# Side-chain substitutions in a minibinder against a HEAT repeat protein

The starting design is a 91-residue minibinder modelled against a HEAT repeat domain-containing protein from Enterobacterales, or possibly one domain of it.

Target: MKRNEIIKSFNLLNKNDKLKFSLDFSSTLDLDLDLALFFISIAMDKSEDIDVRIEAIKIVGLYKGKYDDTKIKKQLTLLILSTDEDEEIKIYSINTLSILDMDDDTLSLSQKIIIGNDYILVKEAAFSLISSHKKLPLAKNILSSMISHKIFGKSAQRELKN

Starting design: MSEEFEEFLEEAGLQAIVAIREALRREPEYRLFRVDEDSVILNLTEEPLGTVDVTIIVVRLDNPDDEREVRVRITVREKGGIIRVEVEVLG

This is the structural model for those sequences.
């Protein structure tokens, strides 16, 4: 099915049918770049139901290695950096970035989130991303820089020992 | 072939961490956790493709000395080239 046909069919559905379509899609179809871009366009649409947006974000993470994720990671980063975005959307975007091909830009973004002024649960998601990749040199360095952190310090010390 | 199964197990680890976080969302103060790598028990089965039993350490954000151990079962399935990960809290 072509992406434009999927988009047209999806936009005609009510909320419950959009949720069902998203859940059914994750179990039955191969995700390629075109479909990943479709789901990311749903995630970027602030007029869309928040639960539908969240499921779209999850779907793009299920197909790690199926497409070049450079554009997808860029779009998720834009959601995370938006000052007006729902905190739950940010959390799920960070979770999805954690599953995709990890790079130093994403690790550095996560460190900036922890240092910045974001909601504490967004910071927690960013810390979890870093600690999940603790074998990578930059992630290990970031954890080492946090051992005295008021909130994450004990967890960073624990991750470095293991 | 054996490499493909090892890749599933590594991928299950990353997806499992995310799935555990989602399962614990009802208690947002219990967000920080890590996997106890020494507790991992792998069970290869015909259906599902494989399971991993593992202990996670759950930590409160407002009281980091408040730690709990939670036993989880991670079930890994592969269908159409897509890895699906399900998490069940055992206790």
């Amino acid at each position: 099915m072509k992406r434009n046909e999927i988009i047209k069919s999806f936009n005609l559905l009510n909320k419950n049918d959009k949720l069902k379509f998203s859940l059914d899609f994750s179990s039955t179809l191969d995700l390629d770049l075109d479909l990943a871009l479709f789901f990311i366009s749903i995630a970027m649409d602030k007029s869309e139901d928040i639960d539908v947006r969240i499921e779209a974000i999850k779907i793009v993470g299920l197909y790690k290695g199926k497409y070049d994720d450079t554009k997808i990671k860029k779009q998720l980063t834009l959601l995370i950096l938006s000052t007006d975005e729902d905190e739950e959307i940010k959390i799920y975007s960070i979770n999805t970035l954690s599953i995709l091909d990890m790079d130093d830009d994403t690790l550095s973004l996560s460190q900036k989130i922890i240092i910045g002024n974001d909601y504490i649960l967004v910071k927690e998601a960013a810390f979890s991303l870093i600690s999940s990749h603790k074998k990578l040199p930059l992630a290990k360095n970031i954890l080492s820089s946090m051992i005295s952190h008021k909130i994450f310090g004990k967890s960073a010390q624990r991750e470095l020992k293991n | 072939m054996s490499e493909e199964f090892e890749e599933f197990l590594e991928e299950a680890g990353l997806q499992a961490i995310v799935a555990i976080r989602e399962a614990l969302r009802r208690e947002p103060e219990y967000r920080l956790f890590r996997v106890d790598e020494d507790s991992v028990i792998l069970n290869l089965t015909e259906e599902p493709l494989g399971t991993v039993d593992v202990t996670i350490i759950v930590v409160r954000l407002d009281n980091p000395d408040d730690e709990r151990e939670v036993r989880v079962r991670i079930t890994v399935r592969e269908k159409g080239g897509i890895i699906r990960v399900e998490v069940e809290v055992l206790g």

The binder's first helix lies against the target's helices, with Gln15 and Val18 touching target Ile99, while Arg21, Glu22 and Arg25 form salt bridges. Binder loops and strands extend the interface to target Tyr63, Lys154 and Arg158. All structures and binding outcomes here come from prediction, not laboratory measurement. Each trial modifies the current lead, the best design so far, and is compared with it.

## 1. Position 82

Isoleucine 82, a fifth-strand residue resting against target Tyr63, changes to leucine. The resulting sequence is predicted to bind more loosely and is set aside. It has no reliable placement on the target. Leucine is equally hydrophobic but branches differently, so shape or strand preference may matter.

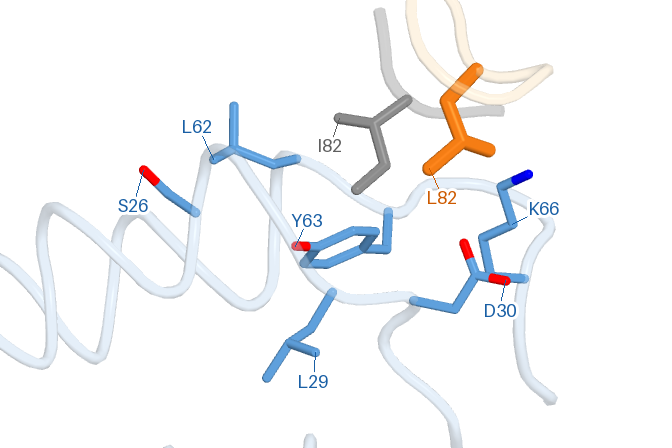
Isoleucine 82 to leucine, overlaid on the earlier pose near target Leu62 and Tyr63, with the old side chain gray, the new one orange and target residues blue. Here and below, any dashes link polar atoms that lie close in one sampled model; the text goes by what most predictions agree on, which may be fewer bonds.

## 2. Position 65

Aspartate 65, a loop residue salt-bridged to target Lys154, changes to glutamine. The variant shows no predicted gain or loss and is not retained. The pose shifts, and Gln65 hydrogen-bonds to target Glu55, while binder Arg31 reaches target Ser128. These contacts may offset the lost bridge.

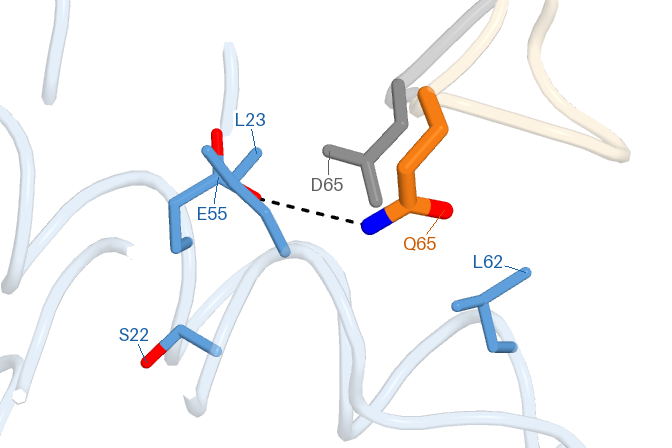
Aspartate 65 to glutamine near target Glu55 and Leu62, with the old binder overlaid on the new pose.

## 3. Position 82

Isoleucine 82, against target Tyr63, changes to valine. This seems to hurt predicted binding, and isoleucine stays. No dependable pose emerges. Valine preserves isoleucine's branching but lacks one carbon, so together with the leucine result it suggests that both reach and shape count.

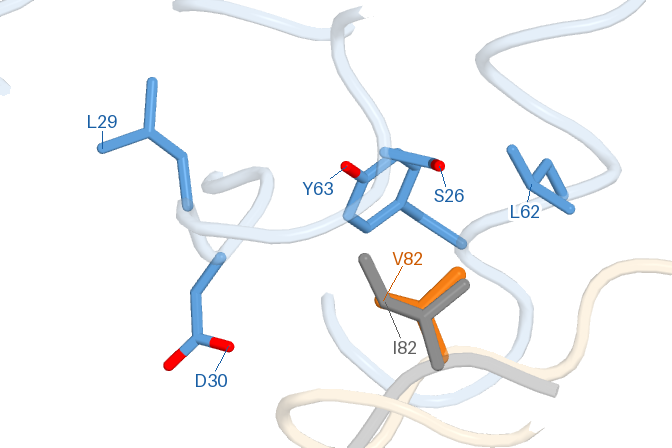
Isoleucine 82 to valine near target Leu62 and Tyr63.

## 4. Positions 28 and 67

Proline 28, in a loop without stable target contact, changes to alanine, and glutamate 67, salt-bridged from the fourth strand to target Arg158, changes to tyrosine. Predicted binding comes out weaker, and neither is kept. The variant's placement is uncertain. A looser loop or the missing charge pair could be responsible.

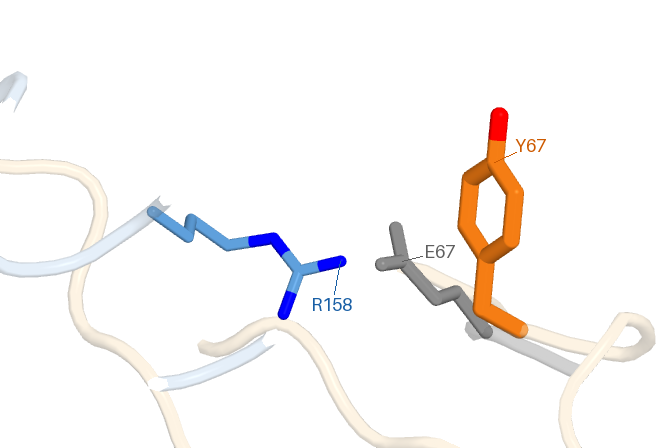
Glutamate 67 to tyrosine near target Arg158, overlaid on the earlier pose.

## 5. Position 22

Glutamate 22 changes to arginine. This first-helix glutamate pairs with target Lys58 and touches target Tyr92. Computationally, the variant binds less favorably than the current lead and is discarded. It finds no convincing pose, plausibly because a positive charge now faces the target's lysine.

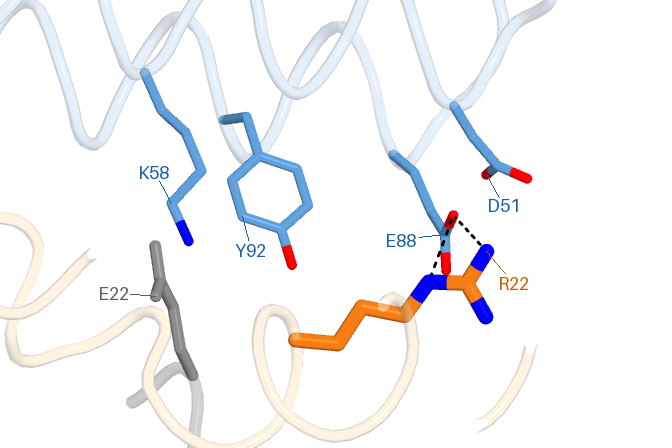
Glutamate 22 to arginine near target Lys58, Glu88 and Tyr92.

## 6. Position 25

Arginine 25, which extends from the first helix to a salt bridge with target Glu88 and a hydrogen bond with target Tyr92, changes to phenylalanine. The sequence is predicted to bind more loosely, so arginine remains. The pose is unresolved, and phenylalanine's nonpolar ring could supply neither interaction.

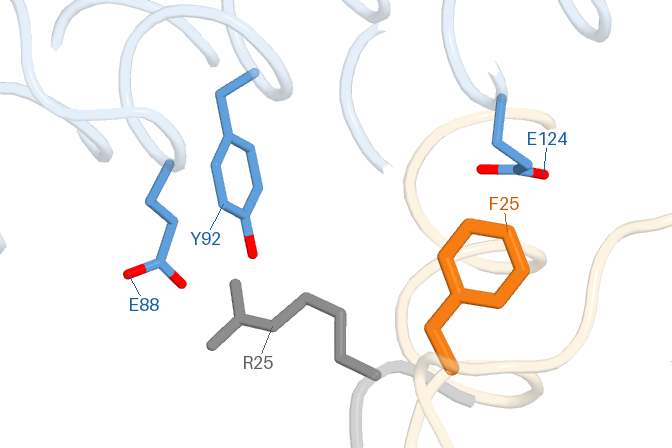
Arginine 25 to phenylalanine near target Glu88, Tyr92 and Glu124, overlaid on the earlier pose.

## 7. Position 11

Glutamate 11, a first-helix residue with no consistent target contact, changes to glutamine. The variant is predicted to bind far better and becomes the current lead. Gln11 lies against target Lys64, and binder Arg21 adds a hydrogen bond to target Asn95 and contact with target Ala125. A neutral amide may let the helix seat more closely, although the contacts do not explain why glutamate does worse beside a lysine.

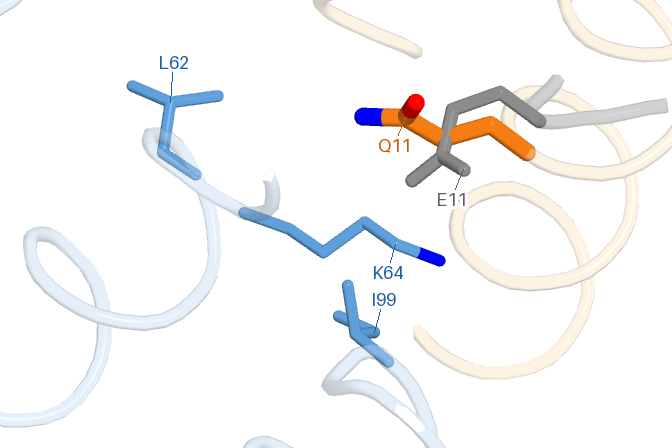
Glutamate 11 to glutamine near target Leu62, Lys64 and Ile99.

## 8. Position 37

Glutamate 37, a loop residue that grazes target Asn162, changes to glutamine. This seems to help predicted binding and is carried forward. Gln37 hydrogen-bonds to the side chains and backbone of target Ser128 and Ser132 and rests on target Ser131. An amide both donates and accepts hydrogen bonds, which probably suits these serines, and it carries no charge to repel nearby target Glu159. Binder Arg31 and Leu32 lose some contacts, while binder Glu10 pairs with target Lys135.

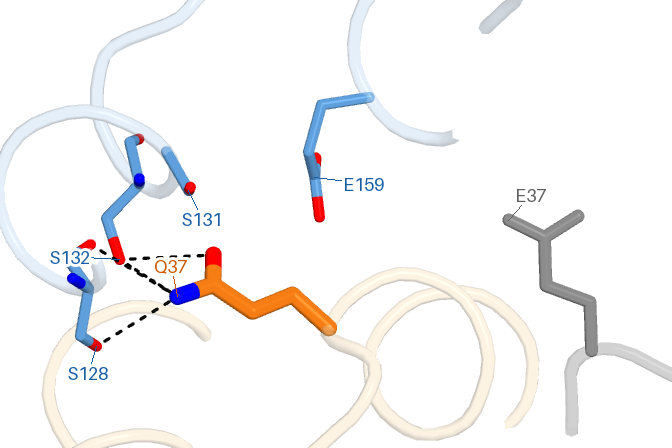
Glutamate 37 to glutamine near target Ser128, Ser131, Ser132 and Glu159, with the old binder overlaid on the new pose.

## 9. Position 22

Glutamate 22, whose contact in the current lead is target Tyr92, changes to lysine. Predicted binding comes out much weaker, and glutamate is retained. No trustworthy pose results. As with arginine, a positive charge near target Lys58 is the likely problem.

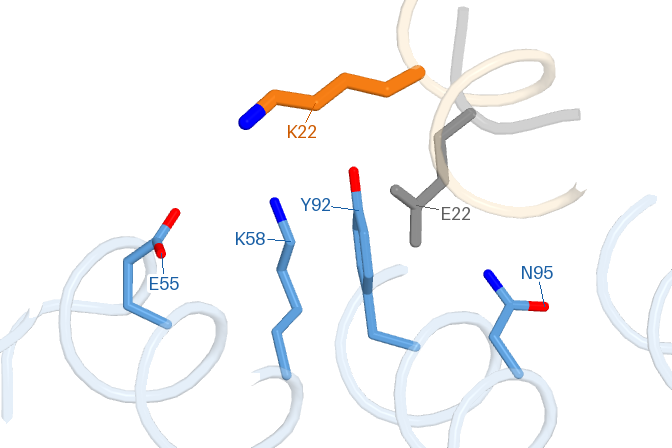
Glutamate 22 to lysine near target Lys58, Tyr92 and Asn95, overlaid on the earlier pose.

## 10. Positions 21 and 67

Arginine 21 changes to histidine, and glutamate 67 to glutamine. From the first helix, Arg21 bridges to target Glu124 and hydrogen-bonds to target Asn95 and Ser128, while Glu67 pairs with target Arg158. Computed binding compares very unfavorably with the current lead, and both are dropped. The variant cannot be placed reliably. The shorter histidine is unlikely to span arginine's partners, but the two effects cannot be separated.

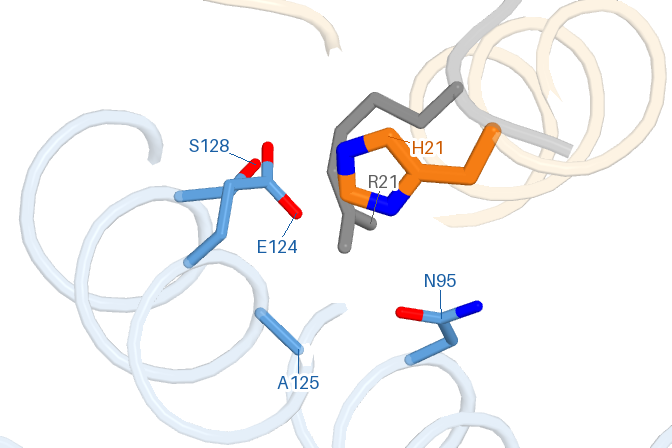
Arginine 21 to histidine near target Asn95, Glu124 and Ser128, overlaid on the earlier pose.

## 11. Position 15

Glutamine 15, which leans from the first helix onto target Ile99, changes to glutamate. The sequence is predicted to bind much more loosely and is rejected. Its pose is indeterminate. Since the side chains are nearly the same size, the likely cost is placing a charge against a hydrophobic surface.

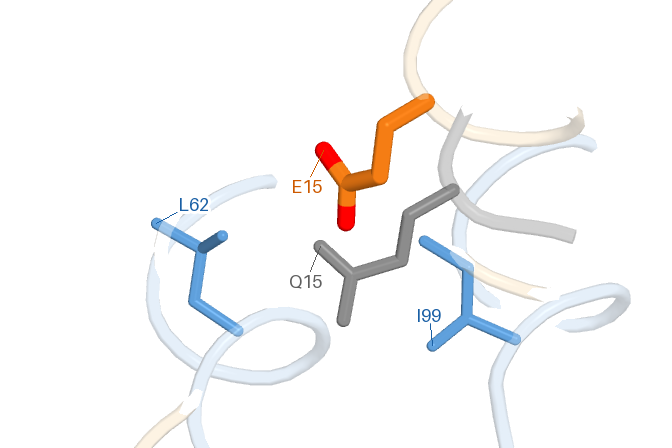
Glutamine 15 to glutamate near target Leu62 and Ile99.

## 12. Positions 25 and 32

Arginine 25 changes to tyrosine, and leucine 32, in a loop, to alanine. Both old residues touch target Leu121, and Arg25 now pairs with target Glu124. The variant brings no predicted gain or loss, leaving the current lead unchanged. Tyr25 sits against target Glu88, Ile91 and Leu121, while Ala32 makes no lasting contact. Ring packing may compensate for the losses. The contrast with phenylalanine could reflect the hydroxyl, the second substitution or the altered lead.

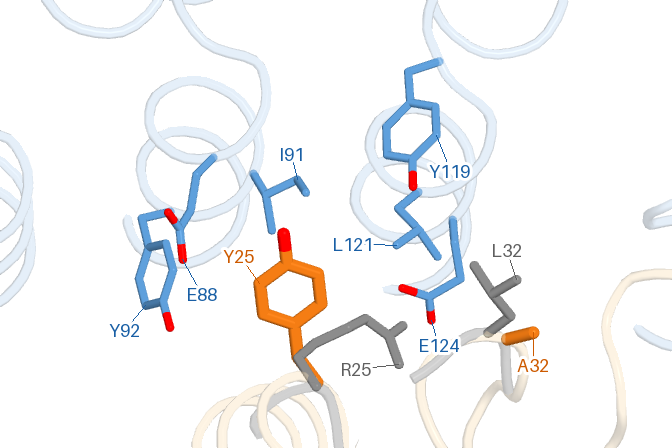
Arginine 25 to tyrosine and leucine 32 to alanine near target Glu88, Ile91 and Leu121.

## 13. Positions 10 and 64

Glutamate 10, salt-bridged from the first helix to target Lys135, changes to tryptophan. Proline 64, in a loop brushing target Lys150, Ile151 and Lys154, changes to glutamine. The pair seems to hurt predicted binding greatly and is not kept. Gln64 hydrogen-bonds to the backbone of target Lys150 and Lys154, but Trp10 only skims target Ser132 and His133, and binder Leu14 loses contact with that histidine. The bulky ring may displace the helix, though this is not tested alone.

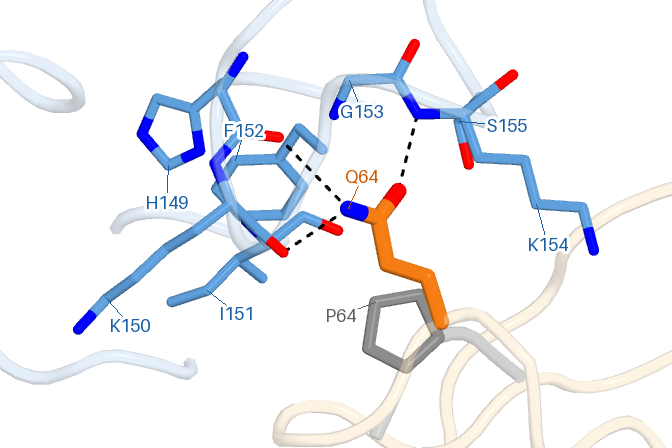
Proline 64 to glutamine near target Lys150, Ile151 and Lys154.

## 14. Positions 36 and 64

Aspartate 36, a loop residue close to the likewise negative target Glu159, changes to tyrosine. Proline 64, in light contact with target Lys150, Ile151 and Lys154, again changes to glutamine. Predicted binding comes out stronger, and both enter the current lead.

Tyr36 lies against target Ser155 and Arg158. Gln64 hydrogen-bonds to the backbone of target His149, Lys150, Gly153 and Lys154, and binder Asp38 replaces Glu67 as the partner of target Arg158. Relieved repulsion, ring packing and new hydrogen bonds may all contribute. Gln64 appears in both this variant and the previous one, which points toward Trp10 as the earlier liability.

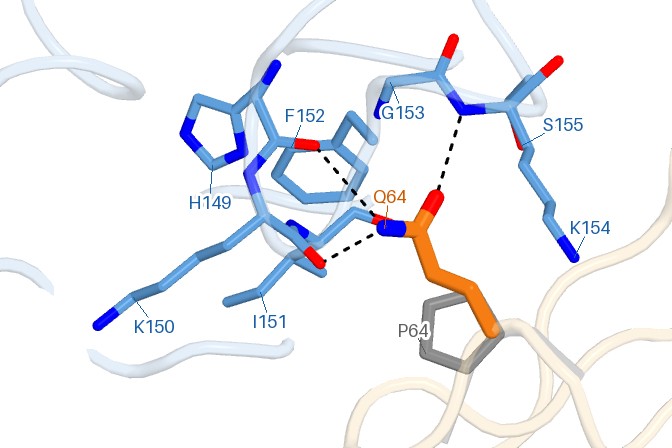
Proline 64 to glutamine near target His149, Lys150, Gly153 and Lys154.

## 15. Position 34

Arginine 34, in the first strand, changes to tyrosine. The arginine pairs with target Glu124, touches target Phe127 and Phe152, and hydrogen-bonds to target Ser155. Computationally, the variant binds comparably to the current lead, which stands. Tyr34 still covers target Glu124 and Phe127 and hydrogen-bonds to target Ser131 and Glu159, apparently an even exchange for the salt bridge.

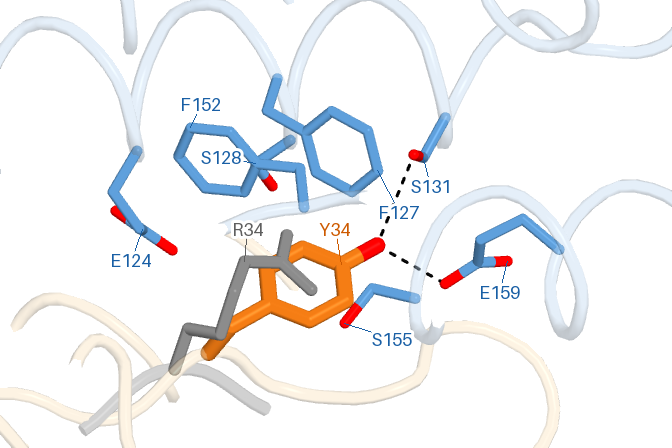
Arginine 34 to tyrosine near target Glu124, Phe127, Ser131 and Glu159.

## 16. Position 10

Glutamate 10, which no longer has a persistent target contact, changes to aspartate. The sequence is predicted to bind about as tightly and is not adopted. Asp10 also stays clear of the target, so shortening the acid probably matters little.

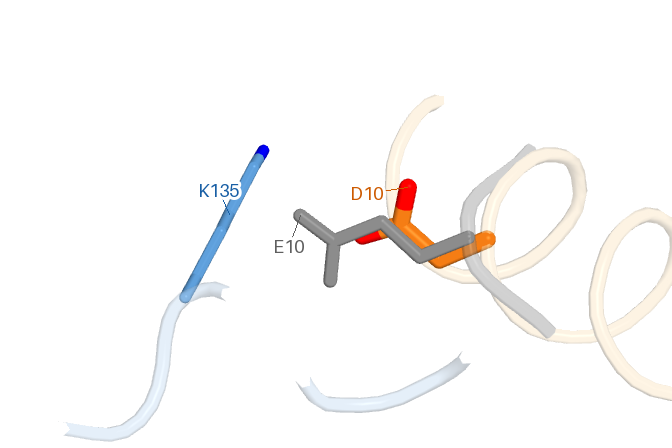
Glutamate 10 to aspartate near target Lys135.

## 17. Position 36

Tyrosine 36, against target Ser155 and Arg158, changes to valine. The variant is predicted to bind far worse, so tyrosine stays. Val36 makes no sustained contact, and binder Leu14 and Arg25 also lose contacts. Valine is neutral too, which suggests that tyrosine contributes through its large ring and not merely by removing aspartate's charge.

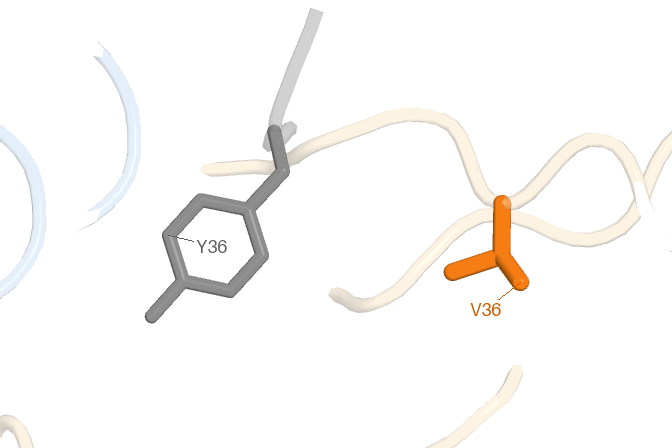
Tyrosine 36 to valine, with the old binder overlaid on the new pose and no target residue near enough to draw.

## The best design

The best design comes from trial 14 and carries glutamate 11 to glutamine, aspartate 36 to tyrosine, glutamate 37 to glutamine and proline 64 to glutamine. It is predicted to bind far better than the starting design, with a confidently modelled interface.

Final design: MSEEFEEFLEQAGLQAIVAIREALRREPEYRLFRVYQDSVILNLTEEPLGTVDVTIIVVRLDNQDDEREVRVRITVREKGGIIRVEVEVLG

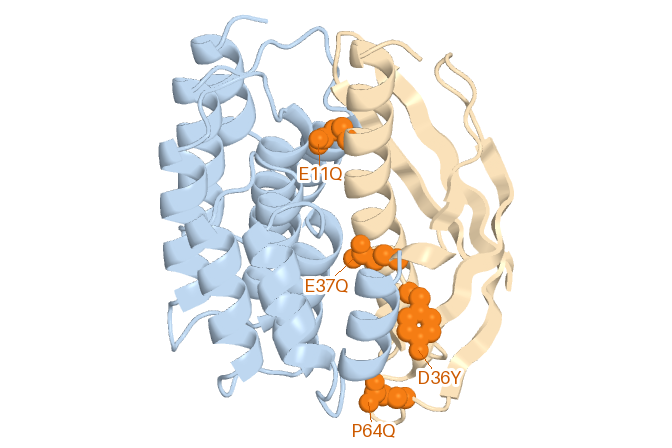
The final complex, with the target pale blue, the binder pale orange and side chains that differ from the start as orange spheres.

## What the predictions favor

Along the binder's first helix, the predictions favor neutral glutamine over glutamate at positions 11 and 15, beside target Ile99. Glu22 suits target Lys58 and Tyr92. Arg21 links target Asn95, Glu124 and Ser128, although its value is not tested alone.

In the binder's loops, they favor a large ring at position 36 against target Arg158 and an amide at 37 for the target's serines. Glutamine at 64 reaches the target backbone around Lys154, but its separate benefit is unknown. On the fifth strand, isoleucine at 82 suits target Tyr63 better than leucine or valine.

Binder positions 34 and 65 tolerate tyrosine and glutamine respectively, and tyrosine at 25 is tolerated alongside alanine at 32. The predictions argue against acids at 11, 15 and 37, positive charge at 22, valine at 36, phenylalanine at 25 in the starting design, and probably tryptophan at 10.